Biochemist: What is the target, and where does the binder sit?

Structural biologist: It is a peptidase M41 FtsH extracellular domain-containing protein from Chamaesiphon polymorphus, possibly just one domain of it. The binder, a nanobody, sits across a strand, a helix and nearby loops. All the structures and outcomes we discuss are computed, not measured.

Biochemist: The target sequence is: MTIVTIASACDTTFFQKSDSVTNTLAYPEFIAKVKQKQIEKAGISADRTQALVEAKDGKKTIVKLSPDDSQLINILTENAVDIYVIPVRNFNK

The starting nanobody is: QVQLVQSGGGLVQAGGSLRLSCAASVRTFSNYSMGWYRQAPGKQRELVADIDTDGSTFYADSGKGRFTISRDNAKNTVYLQMNRLKPEDTAVYYCHAIRVFTPRGVAWGQGTQVTVSS

Backbone model:
Amino acid sequence: MTIVTIASACDTTFFQKSDSVTNTLAYPEFIAKVKQKQIEKAGISADRTQALVEAKDGKKTIVKLSPDDSQLINILTENAVDIYVIPVRNFNK
Amino acid sequence: QVQLVQSGGGLVQAGGSLRLSCAASVRTFSNYSMGWYRQAPGKQRELVADIDTDGSTFYADSGKGRFTISRDNAKNTVYLQMNRLKPEDTAVYYCHAIRVFTPRGVAWGQGTQVTVSS
């Protein structure tokens, strides 16, 4: 087993961001897609300003967040979105 | 899976203080963003405060200036110090944990009641 194979088995969402991310998604459209169960995973930036969002079809987009949206985690959880955190330094590149 | 056990809470008069604690059963606590939500009767659960792995904090407007979140990584514990409590702060308070990099969802504590009498 090699580190290259392990890298592809690690958090592939993070390592594949630049290859698969095609554009940004407006926050209202993001919430609509979440409620339609079209979103599988969301990596929330540690400062809560951005999310790396993966749809069930594998497409990745960046969503700009409002830090004062106290309901985001509730909405994601209620719609079975797998949530994780991305440290700010790893996101802003 | 992370288990979160909360302590603290209870009944207090307006103007008083409480400190909530939430202990995590995990070896890699330093890899978790921690925080607190609350749910008042008849309302949706809302964010109160978060603390990142590097100690950076975020506070919702409802408790800003009155609440302080802190973490002790040696004890795998996050705290919420609540000062100058108001009847509007009456709610069940839930701690949560979210892992960096790995999509493991949100782990929630069991909840603790905070009741602020006028």

Numbering runs sequentially along each chain, without an antibody scheme. What happens with the binder changes S56N and G105K?

Structural biologist: S56 in CDR2 has no steady partner, while G105 in CDR3 makes a backbone hydrogen bond with target I83. The mutant far outperforms the start in silico and becomes the incumbent, the design that further changes build on. N56 stays free, but K105 rests against target A80 and forms a salt bridge with D82. Framework Y37 and W108 also gain hydrogen bonds to the target helix. The charge pair plausibly helps, though neither change is isolated.

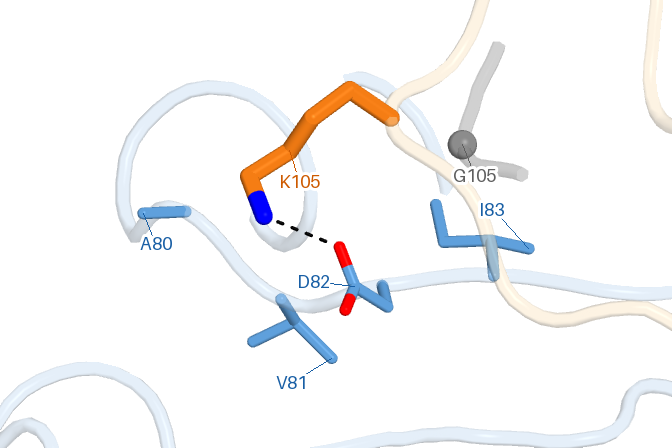
G105K near target A80, D82 and I83, with the old side chain gray, the new one orange and target residues blue. Each close-up shows one of several predicted models, with close polar atoms joined by dashes; the text counts only contacts that most of the models share.

Biochemist: What about I98T with R104N?

Structural biologist: Both are in CDR3. I98 nestles among target I73, I83, Y84 and V85, and R104 pairs backbones with I83. This mutant is far inferior by the score and has no reliable pose. Small, polar threonine may suit that hydrophobic patch poorly, but R104N could contribute.

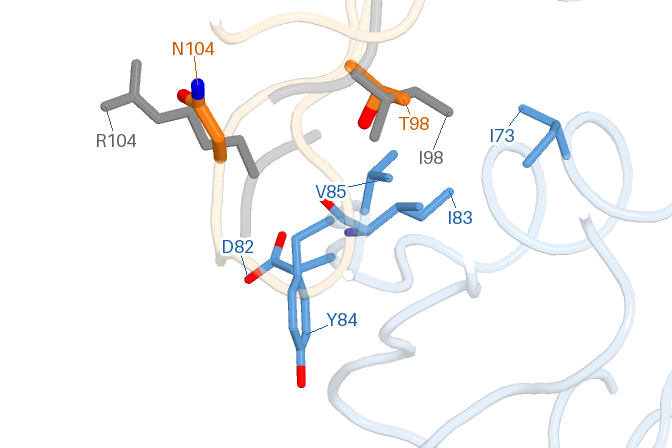
I98T and R104N overlaid on the incumbent's pose, near target I73 and D82 through V85.

Biochemist: And F58Y with P103H?

Structural biologist: F58 in CDR2 grazes target R48, and P103 in CDR3 lies against K41 and Y84. The pair underperforms heavily in silico. Yet Y58 now packs against R48, and H103 adds a hydrogen bond to target D82. The contacts don't explain the loss; perhaps proline's rigidity matters.

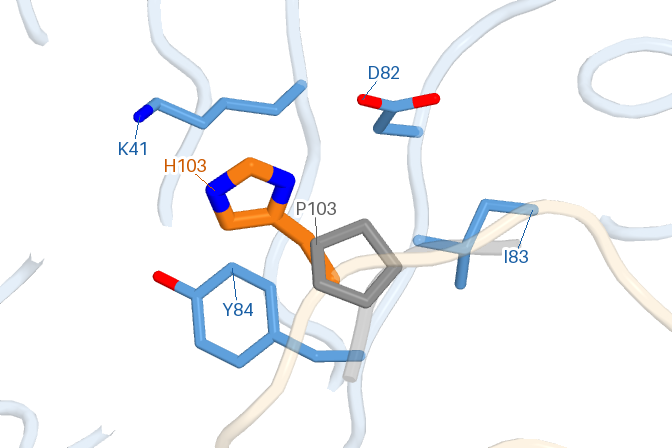
P103H beside target K41, D82 and Y84.

Biochemist: How do I98M and R99F fare?

Structural biologist: I98 touches the hydrophobic patch, while its neighbour R99 pairs backbones with target V85. By the score, the mutant is far inferior. F99 keeps that bond, but M98 loses target I73 and Y84, and binder W108 loses its bond to T77. Branched isoleucine may fit better than flexible methionine.

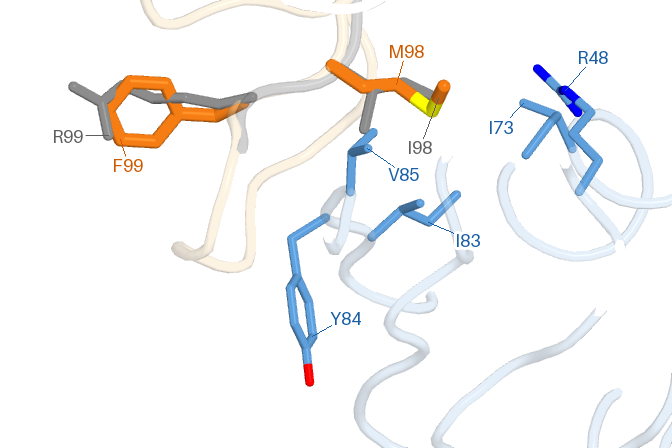
I98M and R99F near target I73, I83, Y84 and V85.

Biochemist: What do D52L and K105G do?

Structural biologist: D52 in CDR2 brushes target A46, and K105 contacts A80 and D82. The mutant underperforms by a wide margin in silico, with no dependable placement. Glycine cannot form the salt bridge, a likely cost, though leucine may also hurt.

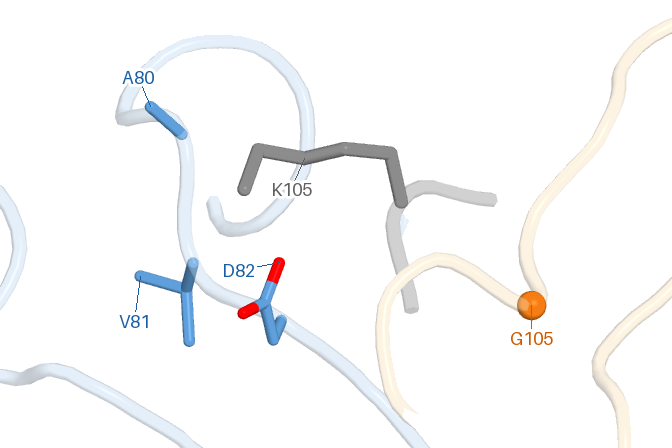
K105G overlaid on the incumbent's pose, near target A80, V81 and D82.

Biochemist: And I98S with R99T?

Structural biologist: These replace the isoleucine on the hydrophobic patch and the arginine whose backbone bonds to target V85. The result is far inferior by the score, and its pose is uncertain. Serine probably leaves the patch poorly covered, although its effect cannot be separated from R99T.

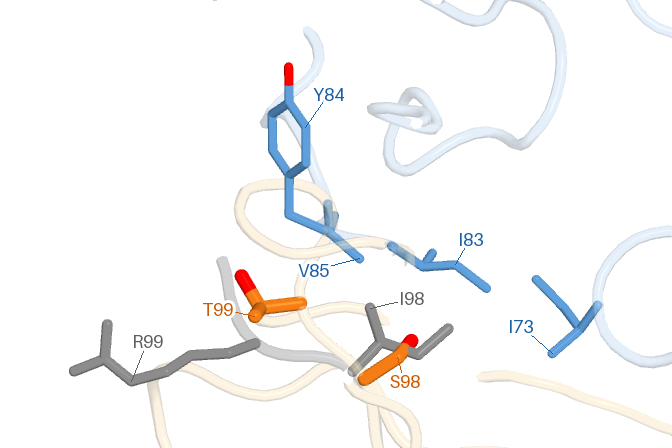
I98S and R99T overlaid on the incumbent's pose, near target I73, I83, Y84 and V85.

Biochemist: What about D52N and F101G?

Structural biologist: D52 only skims target A46. F101 in CDR3 pairs backbones with target V85 and leans on P87 and N90. This mutant outperforms the incumbent in silico and replaces it. G101 gives up the packing but keeps the backbone bond, N52 lightly touches target A46 and R48, and binder F58 settles against R48. The ring at 101 seems dispensable, but either change could supply the gain.

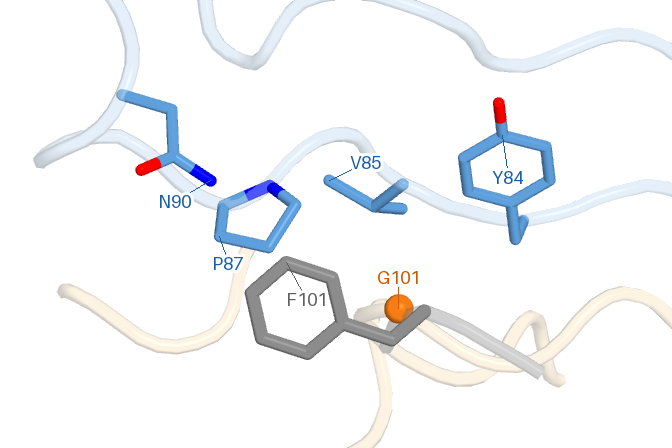
F101G beside target V85, P87 and N90.

Biochemist: How about S33L with K105R?

Structural biologist: S33 in CDR1 scarcely reaches target R48 and V85, while K105 engages A80 and D82. The mutant is about level by the score, so the incumbent stays. L33 packs against V85, and R105 keeps the salt bridge while adding a hydrogen bond to the A80 backbone. Either positive residue appears acceptable, and the extra contacts bring no clear benefit.

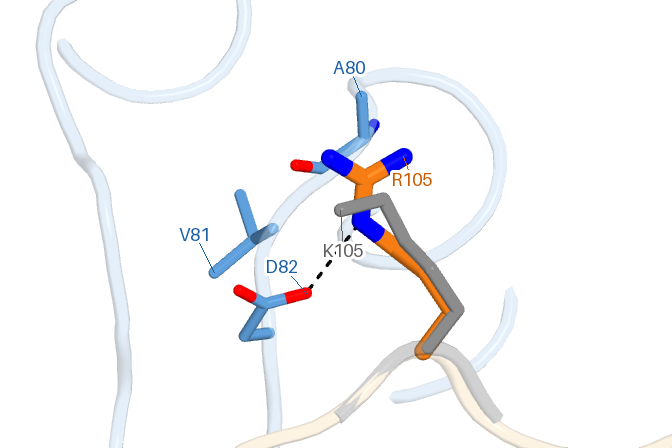
K105R beside target A80, V81 and D82.

Biochemist: And V100K with R104K?

Structural biologist: V100 in CDR3 sits against target V85 and P87, and R104 bonds to the I83 backbone. In silico the mutant underperforms severely, yielding no trustworthy pose. A charge on that nonpolar surface is a plausible cause, though even the conservative R104K may matter.

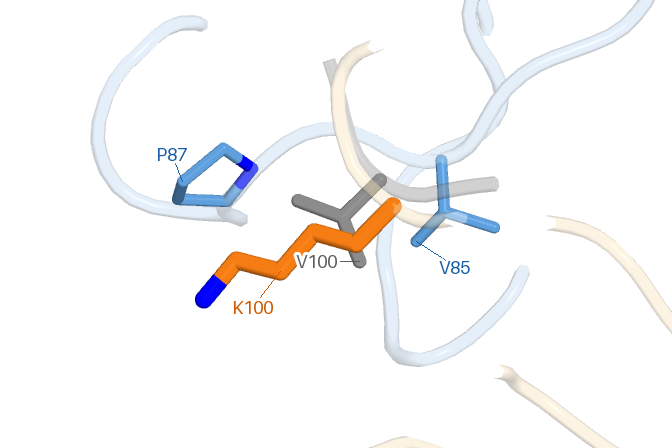
V100K near target V85 and P87.

Biochemist: What comes of P103I and R104S?

Structural biologist: P103 touches target K41 and Y84, right beside the backbone bond from R104 to I83. This pair is far inferior by the score and cannot be placed with confidence. Losing proline may loosen the loop where it meets the target strand.

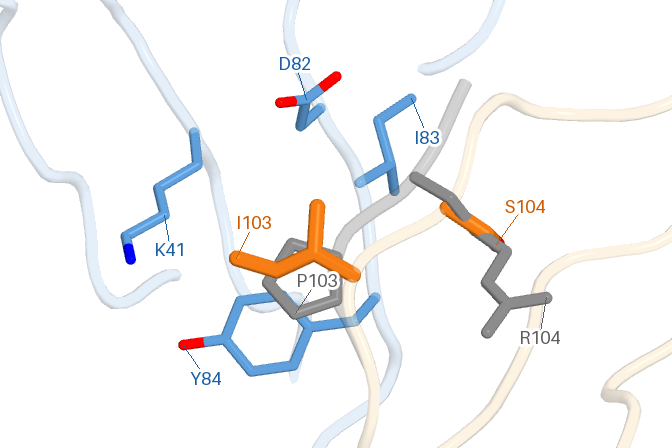
P103I and R104S near target K41, D82, I83 and Y84.

Biochemist: And P103S with R104T?

Structural biologist: The same contacts with target K41, Y84 and I83 are at stake. The mutant underperforms the incumbent in silico. S103 keeps proline's partners and adds target D82, and T104 retains the backbone bond. The contact pattern offers no explanation, leaving loop shape as a possibility.

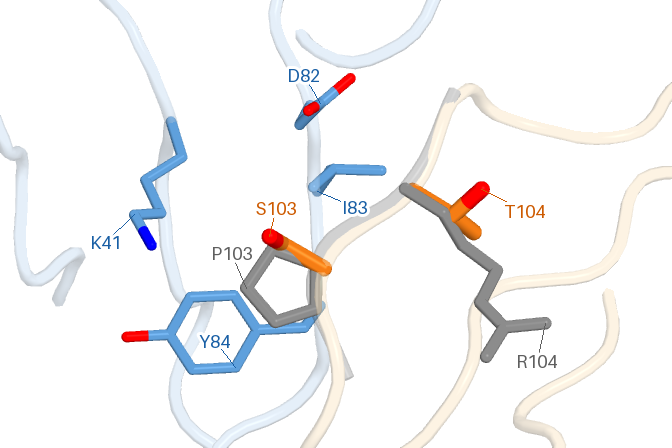
P103S and R104T near target K41, D82, I83 and Y84.

Biochemist: What happens with S33M and F58K?

Structural biologist: S33 has only glancing contact with target R48 and V85, while F58 lies against R48 and P67. The mutant is superior by the score and becomes the incumbent. M33 packs against V85, and K58 stays against R48 despite their like charges. Binder N52 gains a hydrogen bond to the target A46 backbone, and N56 gains one to R48. Fuller packing or a better seated CDR2 could be responsible.

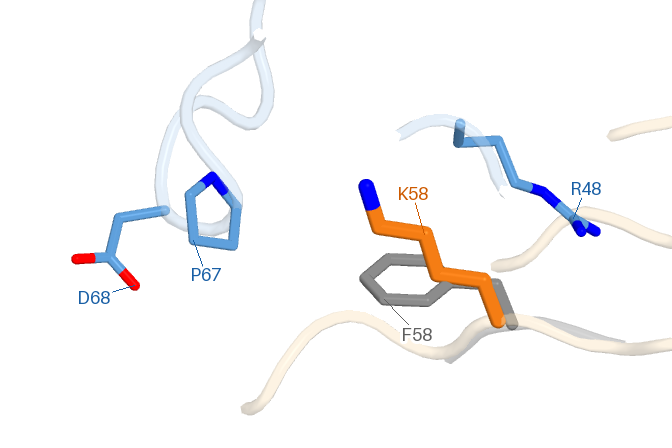
F58K near target R48, P67 and D68.

Biochemist: How do P103I and R104L compare?

Structural biologist: P103 still rests on target K41 and Y84, and R104 still pairs with I83. This mutant greatly underperforms in silico. Those contacts survive, but binder K105 loses its packing against A80 and its backbone bond to D82. That suggests a disturbed loop, without showing which change is responsible.

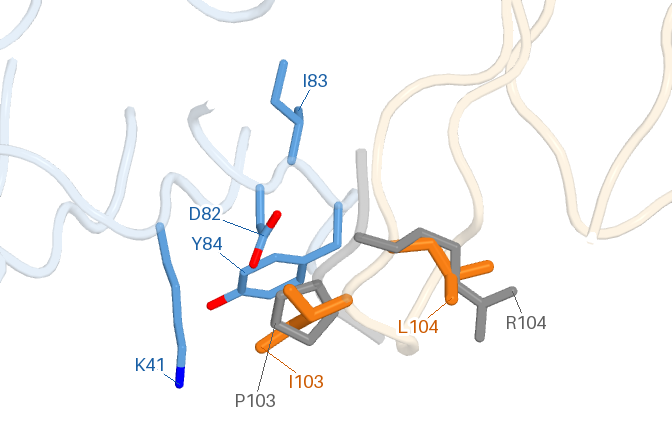
P103I and R104L near target K41, D82, I83 and Y84.

Biochemist: What about D50Q with R99L?

Structural biologist: D50 in CDR2 forms a salt bridge with target R48, and R99 bonds to the V85 backbone. By the score, the mutant is inferior. L99 keeps its bond, while Q50 meets R48 with packing and a hydrogen bond but no opposite charge. Binder D61 also comes close to target D68, another acid. Poorer electrostatics may explain the drop.

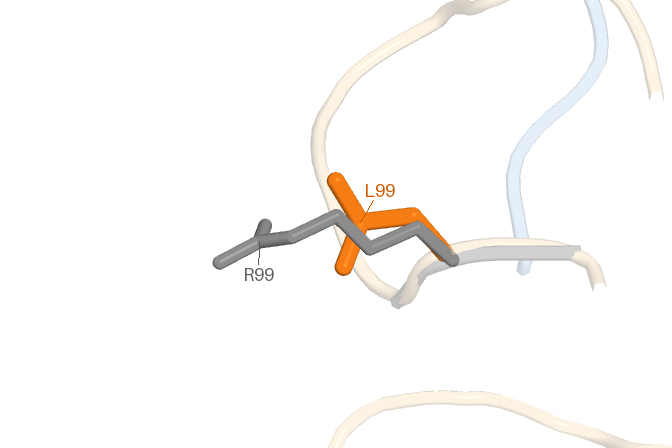
R99L, with no target residue close enough to draw.

Biochemist: And N52D with N56S?

Structural biologist: These restore two starting residues where N52 bonds to the target A46 backbone and N56 to R48. The mutant underperforms in silico. D52 loses the A46 bond, and S56 holds R48 only through its own backbone. The amide side chains therefore seem useful, at least as a pair.

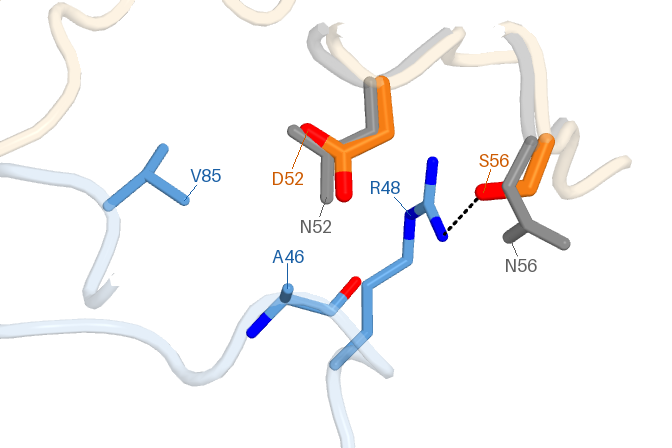
N52D and N56S near target A46, R48 and V85.

Biochemist: What do G101E and K105G do?

Structural biologist: G101 pairs backbones with target V85, and K105 holds A80 and D82. The mutant is far inferior by the score. E101 keeps the bond and reaches target P87, but G105 hardly contacts the strand. The lost salt bridge is a likely cause, since both mutants carrying K105G fall sharply, though each has a second change.

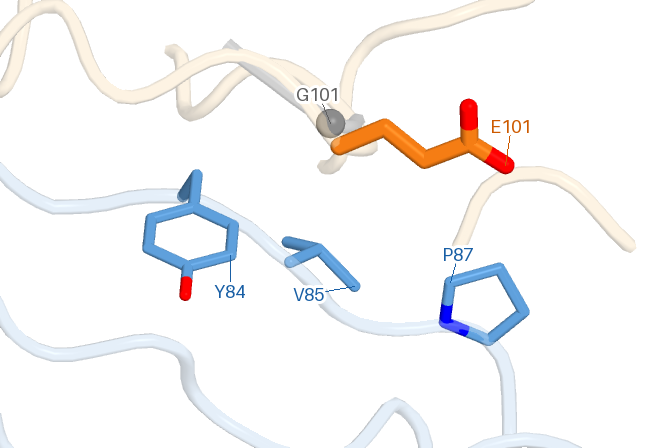
G101E beside target Y84, V85 and P87.

Biochemist: Which design is best overall?

Structural biologist: The incumbent carrying S33M, D52N, S56N, F58K, F101G and G105K. It far outperforms the start in silico, and its interface is predicted with confidence. Its sequence is: QVQLVQSGGGLVQAGGSLRLSCAASVRTFSNYMMGWYRQAPGKQRELVADINTDGNTKYADSGKGRFTISRDNAKNTVYLQMNRLKPEDTAVYYCHAIRVGTPRKVAWGQGTQVTVSS

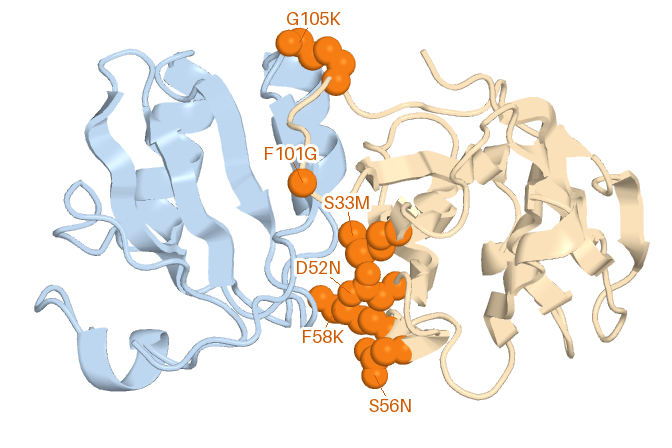
The whole final complex, with the target pale blue, the binder pale orange and side chains that differ from the start as orange spheres.

Biochemist: So what does this target want from a binder?

Structural biologist: The predictions favor a CDR3 that pairs backbones with target I83 and V85 through binder positions 99, 101 and 104, with glycine sufficient at 101. Nonpolar binder residues M33, I98, V100 and V106 cover the surface around target I73, I83 and V85, while framework Y37, R45 and W108 hold the helix.

Around that core, they favor a positive side chain at binder 105 for target D82, an acid at 50 for target R48, and asparagines at 52 and 56 for target A46 and R48. They disfavor replacing I98, putting lysine at 100, removing either salt bridge or altering P103 and R104, even when new contacts appear. Because the changes all come in pairs, each single-position preference remains an inference.